The target is a DUF4242 domain-containing protein from a Chloroflexota bacterium, possibly a single domain of it: MLRVHFLKVREDRVERLRWWMAQLNQRQEEVRQTFAQETVRHEIAYLLEARDGPMLVYIVEANDVKQASRAYQSSTLPIDLEHRQVMQDVSGGPAAVEMLYECRMPEDPKIGT

The starting design is a 78-residue minibinder: ERSLIITIVWKGPLDRRILQKLVILLVDFIDDNDIDADDADEDEMEDFEEKLKDALRAFLKDNGFDADDVDVEVEFED

The two are predicted to dock like this:
């Protein structure tokens, strides 16, 4: 079975996605540990320029792709926690507003508590 | 914000060259068939799935595979 995910990538998050995919390529032993939990045989990710902007296409090969998804979503392995966080950060519609700077004075001290 | 998930049920192996062609086919299919995840009803989804199944069968036959037992499932995830 193949499961193919099509995820829109925010244009201002493409470099974060590339950084994370490079992490996965460097941490192959951790990736194989999560594959063992999921019973996944092969995984590949393509980044494409689609008509509506950058798109990540994620392909997973397993005998049971629904069980693989359930195992991934319930996994507490550090690489899986990090992966889910990154995917939340990079996916979605048009670029989000990025706050670059904020300064706030401390709250006024209370007079008599 | 909803992601599209296509599950392809097919027993044959696919090498990297065929997977890349498949990805291009699927992206072009999605662009050409303009399905709206927010507004699509069950009939529109079923129509999309049937058209996609036909395209996948043609693709597999064109690449020398037996496509008789291929099936597809389409869903949206938020």
């Amino acid at each position: 079975m193949l499961r193919v995910h099509f995820l829109k990538v925010r244009e201002d998050r493409v470099e974060r996605l590339r950084w994370w995919m490079a992490q996965l390529n460097q941490r192959q032993e951790e990736v194989r540990q999560t594959f063992a939990q999921e019973t996944v045989r092969h995984e590949i990710a393509y980044l494409l320029e689609a008509r509506d902007g950058p798109m990540l296409v994620y392909i997973v090969e397993a005998n049971d792709v629904k069980q693989a998804s359930r195992a991934y979503q319930s996994s507490t392995l550090p690489i899986d926690l990090e992966h889910r966080q990154v995917m939340q950060d990079v996916s979605g519609g048009p670029a989000a507003v990025e706050m670059l700077y904020e300064c706030r004075m401390p709250e006024d001290p209370k007079i008599g508590t | 914000e909803r992601s599209l998930i296509i599950t392809i049920v097919w027993k044959g192996p696919l090498d990297r060259r065929i997977l890349q062609k498949l990805v291009i086919l699927l992206v072009d299919f999605i662009d050409d068939n303009d399905i709206d995840a927010d507004d699509a009803d069950e009939d529109e989804m079923e129509d999309f799935e049937e058209k996609l199944k036909d395209a996948l069968r043609a693709f597999l036959k064109d690449n020398g595979f037996d496509a008789d037992d291929v099936d597809v499932e389409v869903e949206f995830e938020d």

The site centers on the target's first strand. The binder's first strand pairs with it, binder L4, I6 and I8 forming backbone hydrogen bonds with target F6, V4 and L2. The binder's first helix lies against target V4, F6, Y46 and V57. Around the rim, binder acids form salt bridges with target R3, R51 and K66.

All structures and binding effects here come from computational prediction rather than laboratory measurement. Each design is compared with the baseline, the best design so far.

Design 1, V23Y/L26H/E75V, seems in the prediction to hurt binding badly. In the baseline, helix residue V23 rests on target Y46 and V57, and L26 on target V4 and F6, while E75 in the second strand has no steady partner. The variant cannot be placed with confidence. A bulky tyrosine and a polar histidine may suit this hydrophobic surface poorly, but the three effects cannot be separated.

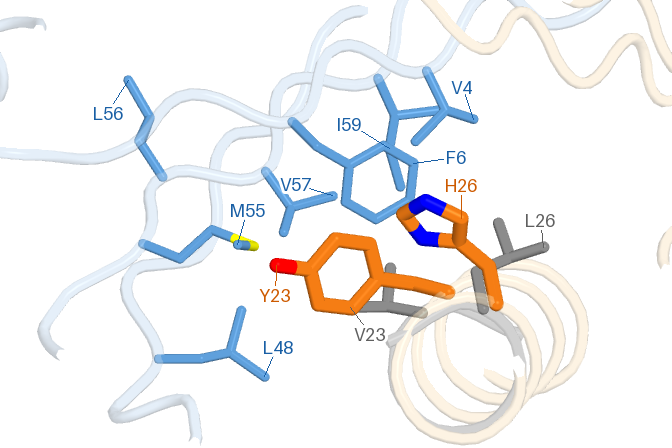
V23Y and L26H are laid onto the baseline pose near target V4, F6 and V57, with old side chains gray, new ones orange and target residues blue. In every panel, a dashed line is a polar contact in that particular model; a bond that most other predictions lack is treated as absent in the text.

With design 2, D31E, predicted engagement with the target intensifies. The helix aspartate already packs against target R51 and forms a salt bridge with it. Glutamate keeps both interactions and adds hydrogen bonds involving the backbone of each residue, probably because its extra methylene gives a better reach to this target loop. E31 joins the baseline.

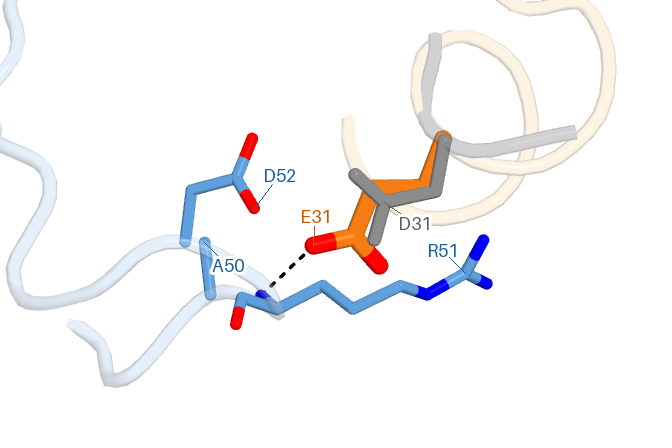
D31E is shown beside target A50, R51 and D52.

For design 3, L26Q/I30V/E75K, the model reports severely impaired binding. No reliable pose emerges. L26 and I30 both lie against target F6 in the baseline, and the substitutions make one polar and the other smaller. E75K also puts a positive charge where the acid grazed target R3. Any of these could contribute.

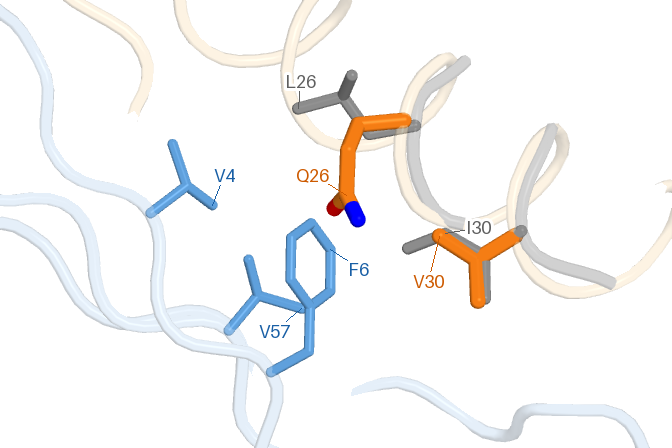
L26Q and I30V are overlaid on the baseline pose with target V4, F6 and V57.

Design 4, S3H/W10Q, gives an increase in computed binding. At the start of the binder's first strand, serine only brushes target F6, whereas histidine packs against target L7. Loop position 10 trades a faint contact with target M1 for one with L2. The added surface of the histidine ring is a plausible explanation, although neither substitution is tested alone. Both are carried forward.

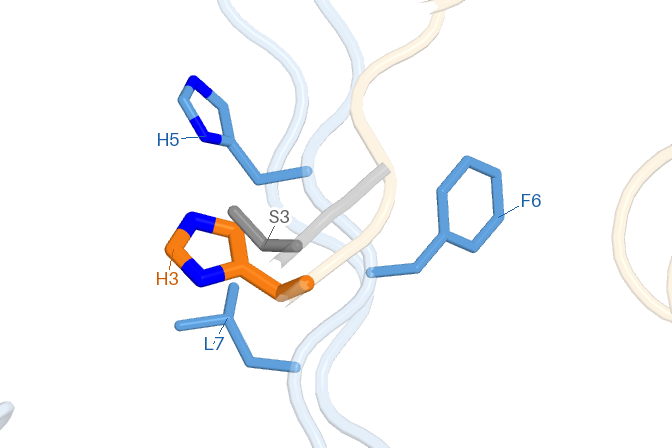
S3H is shown with target H5, F6 and L7.

Design 5, E31D, is expected to weaken the complex greatly. The glutamate's hydrogen bonds, packing and salt bridge with target R51 all disappear, and the aspartate finds no steady partner. Since the charge is unchanged, length appears to matter. Aspartate did reach R51 in the starting design, so the cost of shortening seems to depend on the rest of the binder.

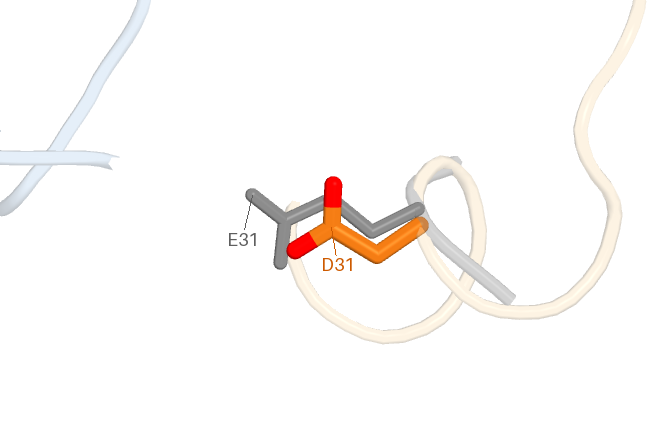
E31D is shown with the old binder laid onto the new pose and no target residue near enough to draw.

In design 6, L22K/V23E, predicted affinity is sharply down. The model finds no convincing arrangement for the complex. In the baseline helix, L22 just reaches target L2, and V23 sits against target Y46, V57 and I59. Burying a charge among such side chains is usually costly, which makes E23 a suspect, though K22 may share responsibility.

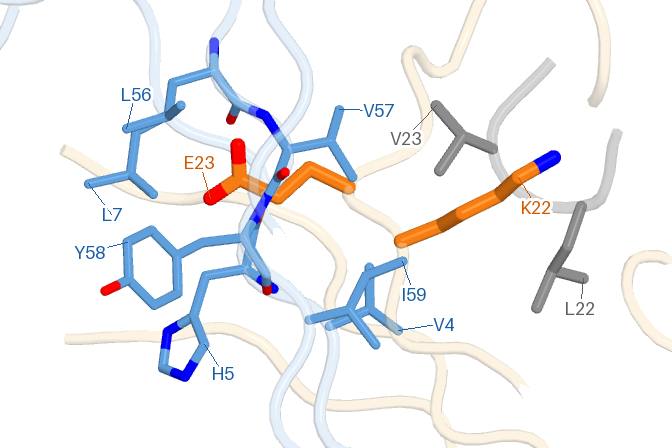
V23E and L22K are placed on the baseline pose near target V4, V57 and I59.

Design 7, T7D, appears in the model to help binding. This threonine in the paired strand makes only glancing contacts with target M1, L2, R3 and V65. Aspartate packs against R3 and forms a salt bridge with it, and binder L19 gains a contact with target I59. Complementing the arginine's charge is the likely benefit. D7 enters the baseline.

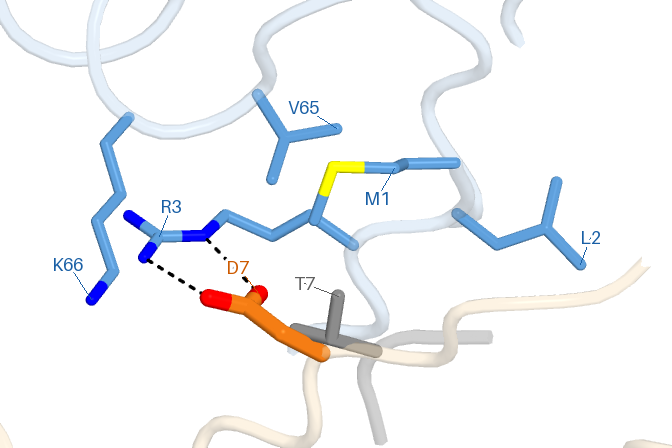
T7D is shown among target M1, L2, R3, V65 and K66.

With design 8, V70L, predicted engagement remains about steady. Neither side chain at this loop position makes a lasting contact with the target, so the extra carbon has nothing there to act on. The baseline keeps V70.

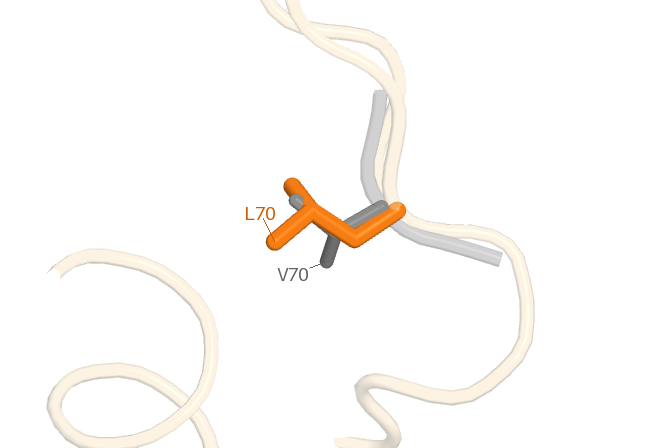
V70L is shown with no target residue close enough to draw.

For design 9, I5V/I6L/E75D, the model returns improved binding. V5 packs on target R3 and H5 as isoleucine did, and L6 preserves the backbone pairing with target V4 and the contact with F6. The shorter D75 gives up a salt bridge to target R3, while binder E77 gains one. Binder D7 loses its packing on R3, and binder L19 and V23 lose theirs on target I59. These contacts do not readily explain the gain. All three substitutions are carried forward.

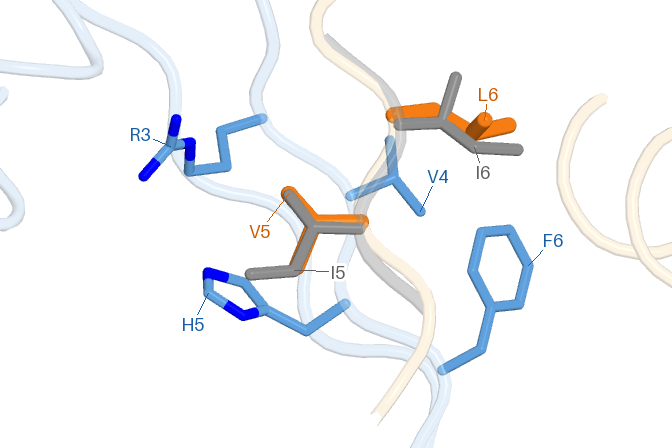
I6L and I5V are shown opposite target R3, V4, H5 and F6.

Design 10, I24T/A37V, makes essentially no change to computed binding. Position 24 is in the first helix and position 37 in a loop, and neither touches the target steadily before or after. Even on the binding helix, a residue out of contact can apparently turn polar. Neither substitution is kept.

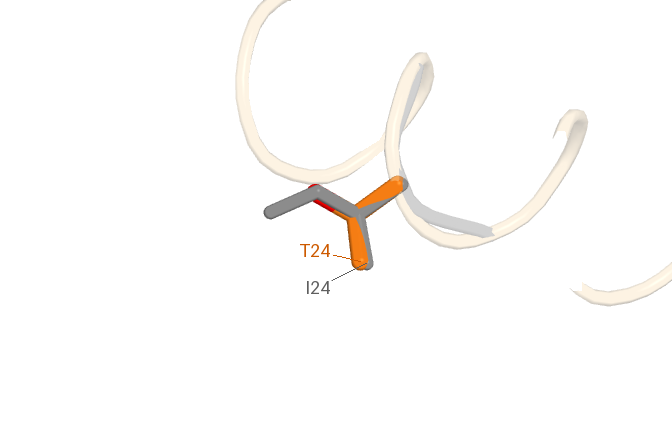
I24T is shown without target residues, none being nearby.

Design 11, V23A, is expected to leave the complex about as strong as before. Alanine still contacts target Y46 and V57, while binder L19 picks up target I59 and binder E31 picks up target A50. These contacts may offset the lost bulk. A small nonpolar residue seems sufficient here, but the baseline retains valine.

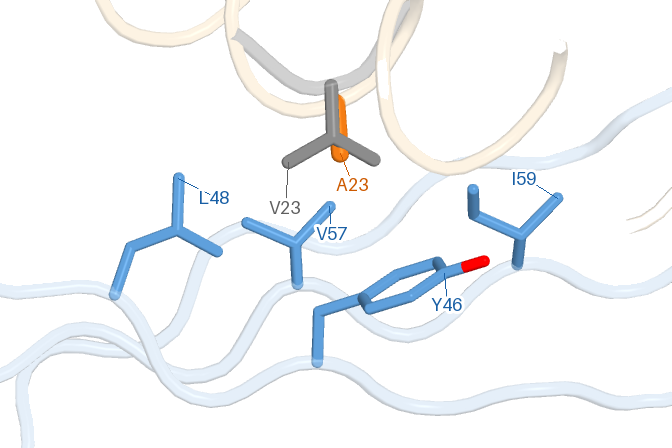
V23A is shown with target Y46, L48, V57 and I59.

In design 12, L6F/I8Y/R16F, predicted affinity drops steeply. The binder has no dependable pose. In the baseline, L6 and I8 pair with target V4 and L2, and the backbone of helix residue R16 hydrogen-bonds to target Y46. Aromatic residues can make the same backbone bonds, so crowding by one or more of the rings is a reasonable guess.

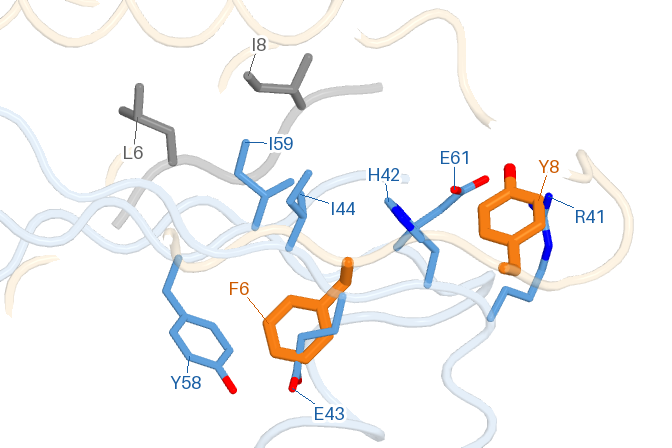
L6F and I8Y are superimposed on the baseline pose near target H42, I44 and I59.

Design 13, Q20R, looks neutral for predicted binding. Both helix side chains pack against target Y46, probably through their methylene groups, and the new charge gains no salt bridge. Q20 stays.

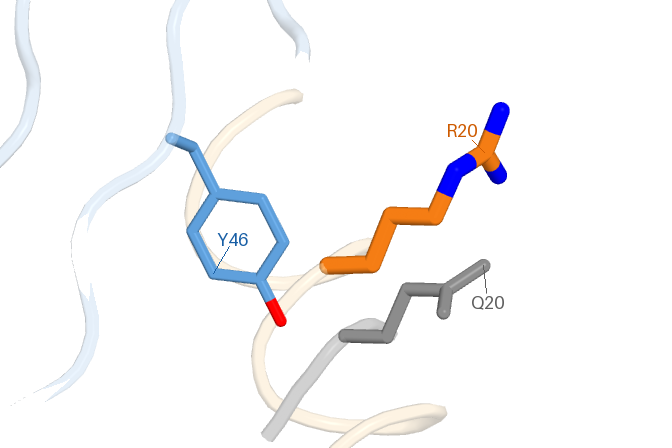
Q20R is shown next to target Y46.

With design 14, L6I/Q20R/D78N, modelled engagement again holds roughly steady. I6 keeps leucine's contacts with target V4 and F6, R20 rests on target Y46, and the terminal residue remains out of contact. Binder D7 regains its packing on target R3 without evident benefit, and the baseline stands.

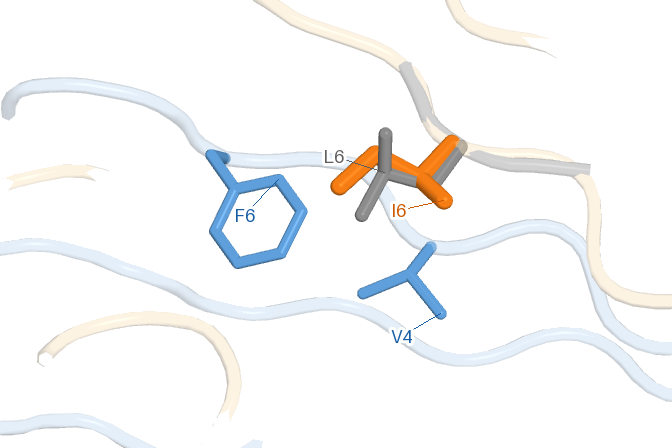
L6I is shown with target V4 and F6.

For design 15, I30L/D41S/L60Y, the model shows binding largely unaltered. L30 packs on target F6 just as its isomer does, loop position 41 stays out of contact, and Y60 in the second helix only skims target L2. Binder Q10 gains packing on L2 while binder V9 loses it on target M1, perhaps an even trade. None of the three is adopted.

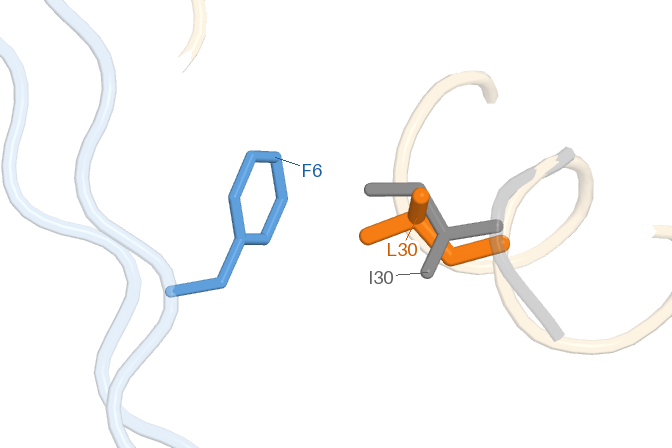
I30L is shown against target F6.

Design 16, L6I alone, brings no appreciable change in computed binding. The pairing with target V4 and packing on F6 persist, and binder D7 again packs on target R3. Because this reverses one part of design 9 at no clear cost, that earlier gain probably owes more to I5V, E75D or both. L6 remains in the baseline.

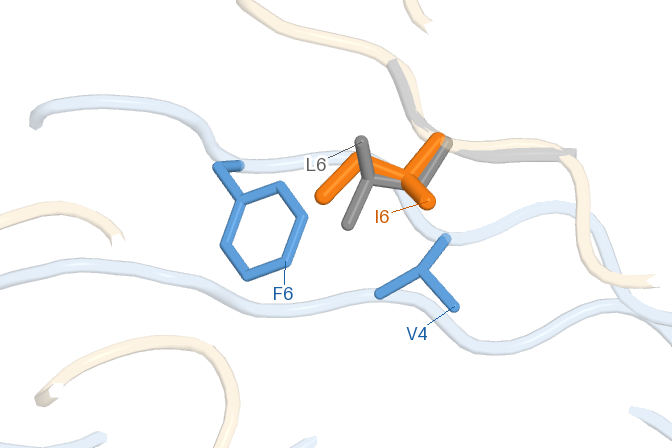
L6I is shown across from target V4 and F6.

Design 17, L4F/L26F/E31A, is expected to weaken the complex substantially. In the strand, F4 keeps the backbone bond and packing with target F6. In the helix, F26 still touches F6 but loses target V4. A31 packs on target R51 but has neither the salt bridge nor the hydrogen bonds. Losing these fits the behavior of E31D, although the two phenylalanines may also contribute.

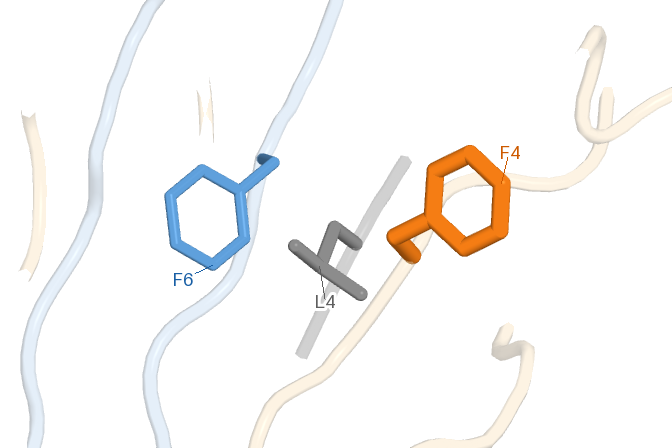
L4F is shown beside target F6.

In design 18, D78N, predicted affinity is about flat. The binder's last residue has no steady target contact as either acid or amide, so its charge seems unimportant. The baseline keeps D78.

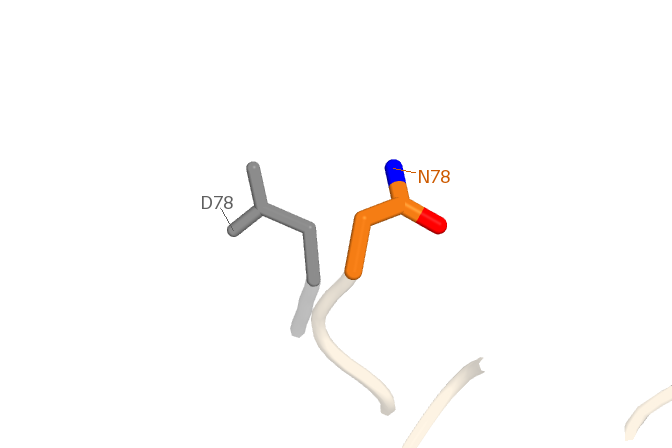
D78N is shown with no target residue within drawing range.

Design 19, R2P/L6I, seems in the prediction to neither help nor hurt binding. Position 2 precedes the first strand and makes no lasting target contact, while I6 preserves the contacts with target V4 and F6. Binder D7 and V23 gain packing on target R3 and I59 respectively, with no clear reward. Neither substitution is retained.

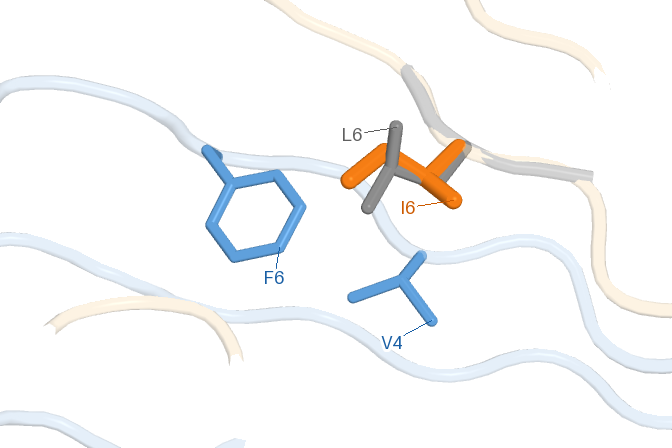
L6I is shown alongside target V4 and F6.

The best design overall is design 9, which carries S3H/I5V/I6L/T7D/W10Q/D31E/E75D relative to the start. It has a confidently modelled interface and is predicted to bind far better than the starting design.

Its sequence is: ERHLVLDIVQKGPLDRRILQKLVILLVDFIEDNDIDADDADEDEMEDFEEKLKDALRAFLKDNGFDADDVDVEVDFED

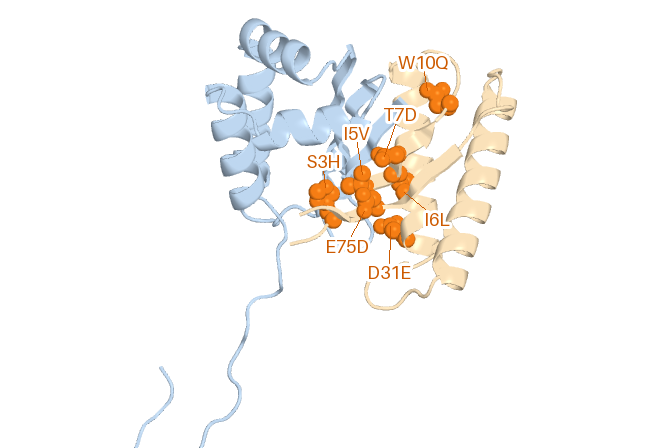
The final complex has the target in pale blue, the binder in pale orange, and side chains that differ from the start as orange spheres.

For this target, the predictions favor a paired strand backed by a hydrophobic helix face. Binder positions 4, 6 and 8 supply backbone bonds to target F6, V4 and L2, and are aliphatic in every favored design, with leucine and isoleucine interchangeable at 6. Binder L26, V27 and I30 gather around target F6, and leucine also serves at 30. Position 23 accepts valine or alanine against target Y46 and V57, and position 20 accepts glutamine or arginine against Y46. Histidine at 3 packs on target H5, F6 and L7 and hydrogen-bonds to H5, though its individual contribution is untested.

At the rim, the predictions favor acids facing the target's basic residues. The best-supported choices are glutamate at 31 for target R51 and aspartate at 7 for target R3. Binder D32, E77 and E73 add salt bridges to target R51, R3 and K66 respectively. Positions out of contact, such as 24, 37, 70 and 78, offer little with the substitutions tried.

The predictions argue against shortening E31. They also disfavor designs that put aromatic residues at 4, 6, 8, 23 or 26, or polar or charged ones at 22, 23 or 26, although each of those warnings rests on substitutions made in combination.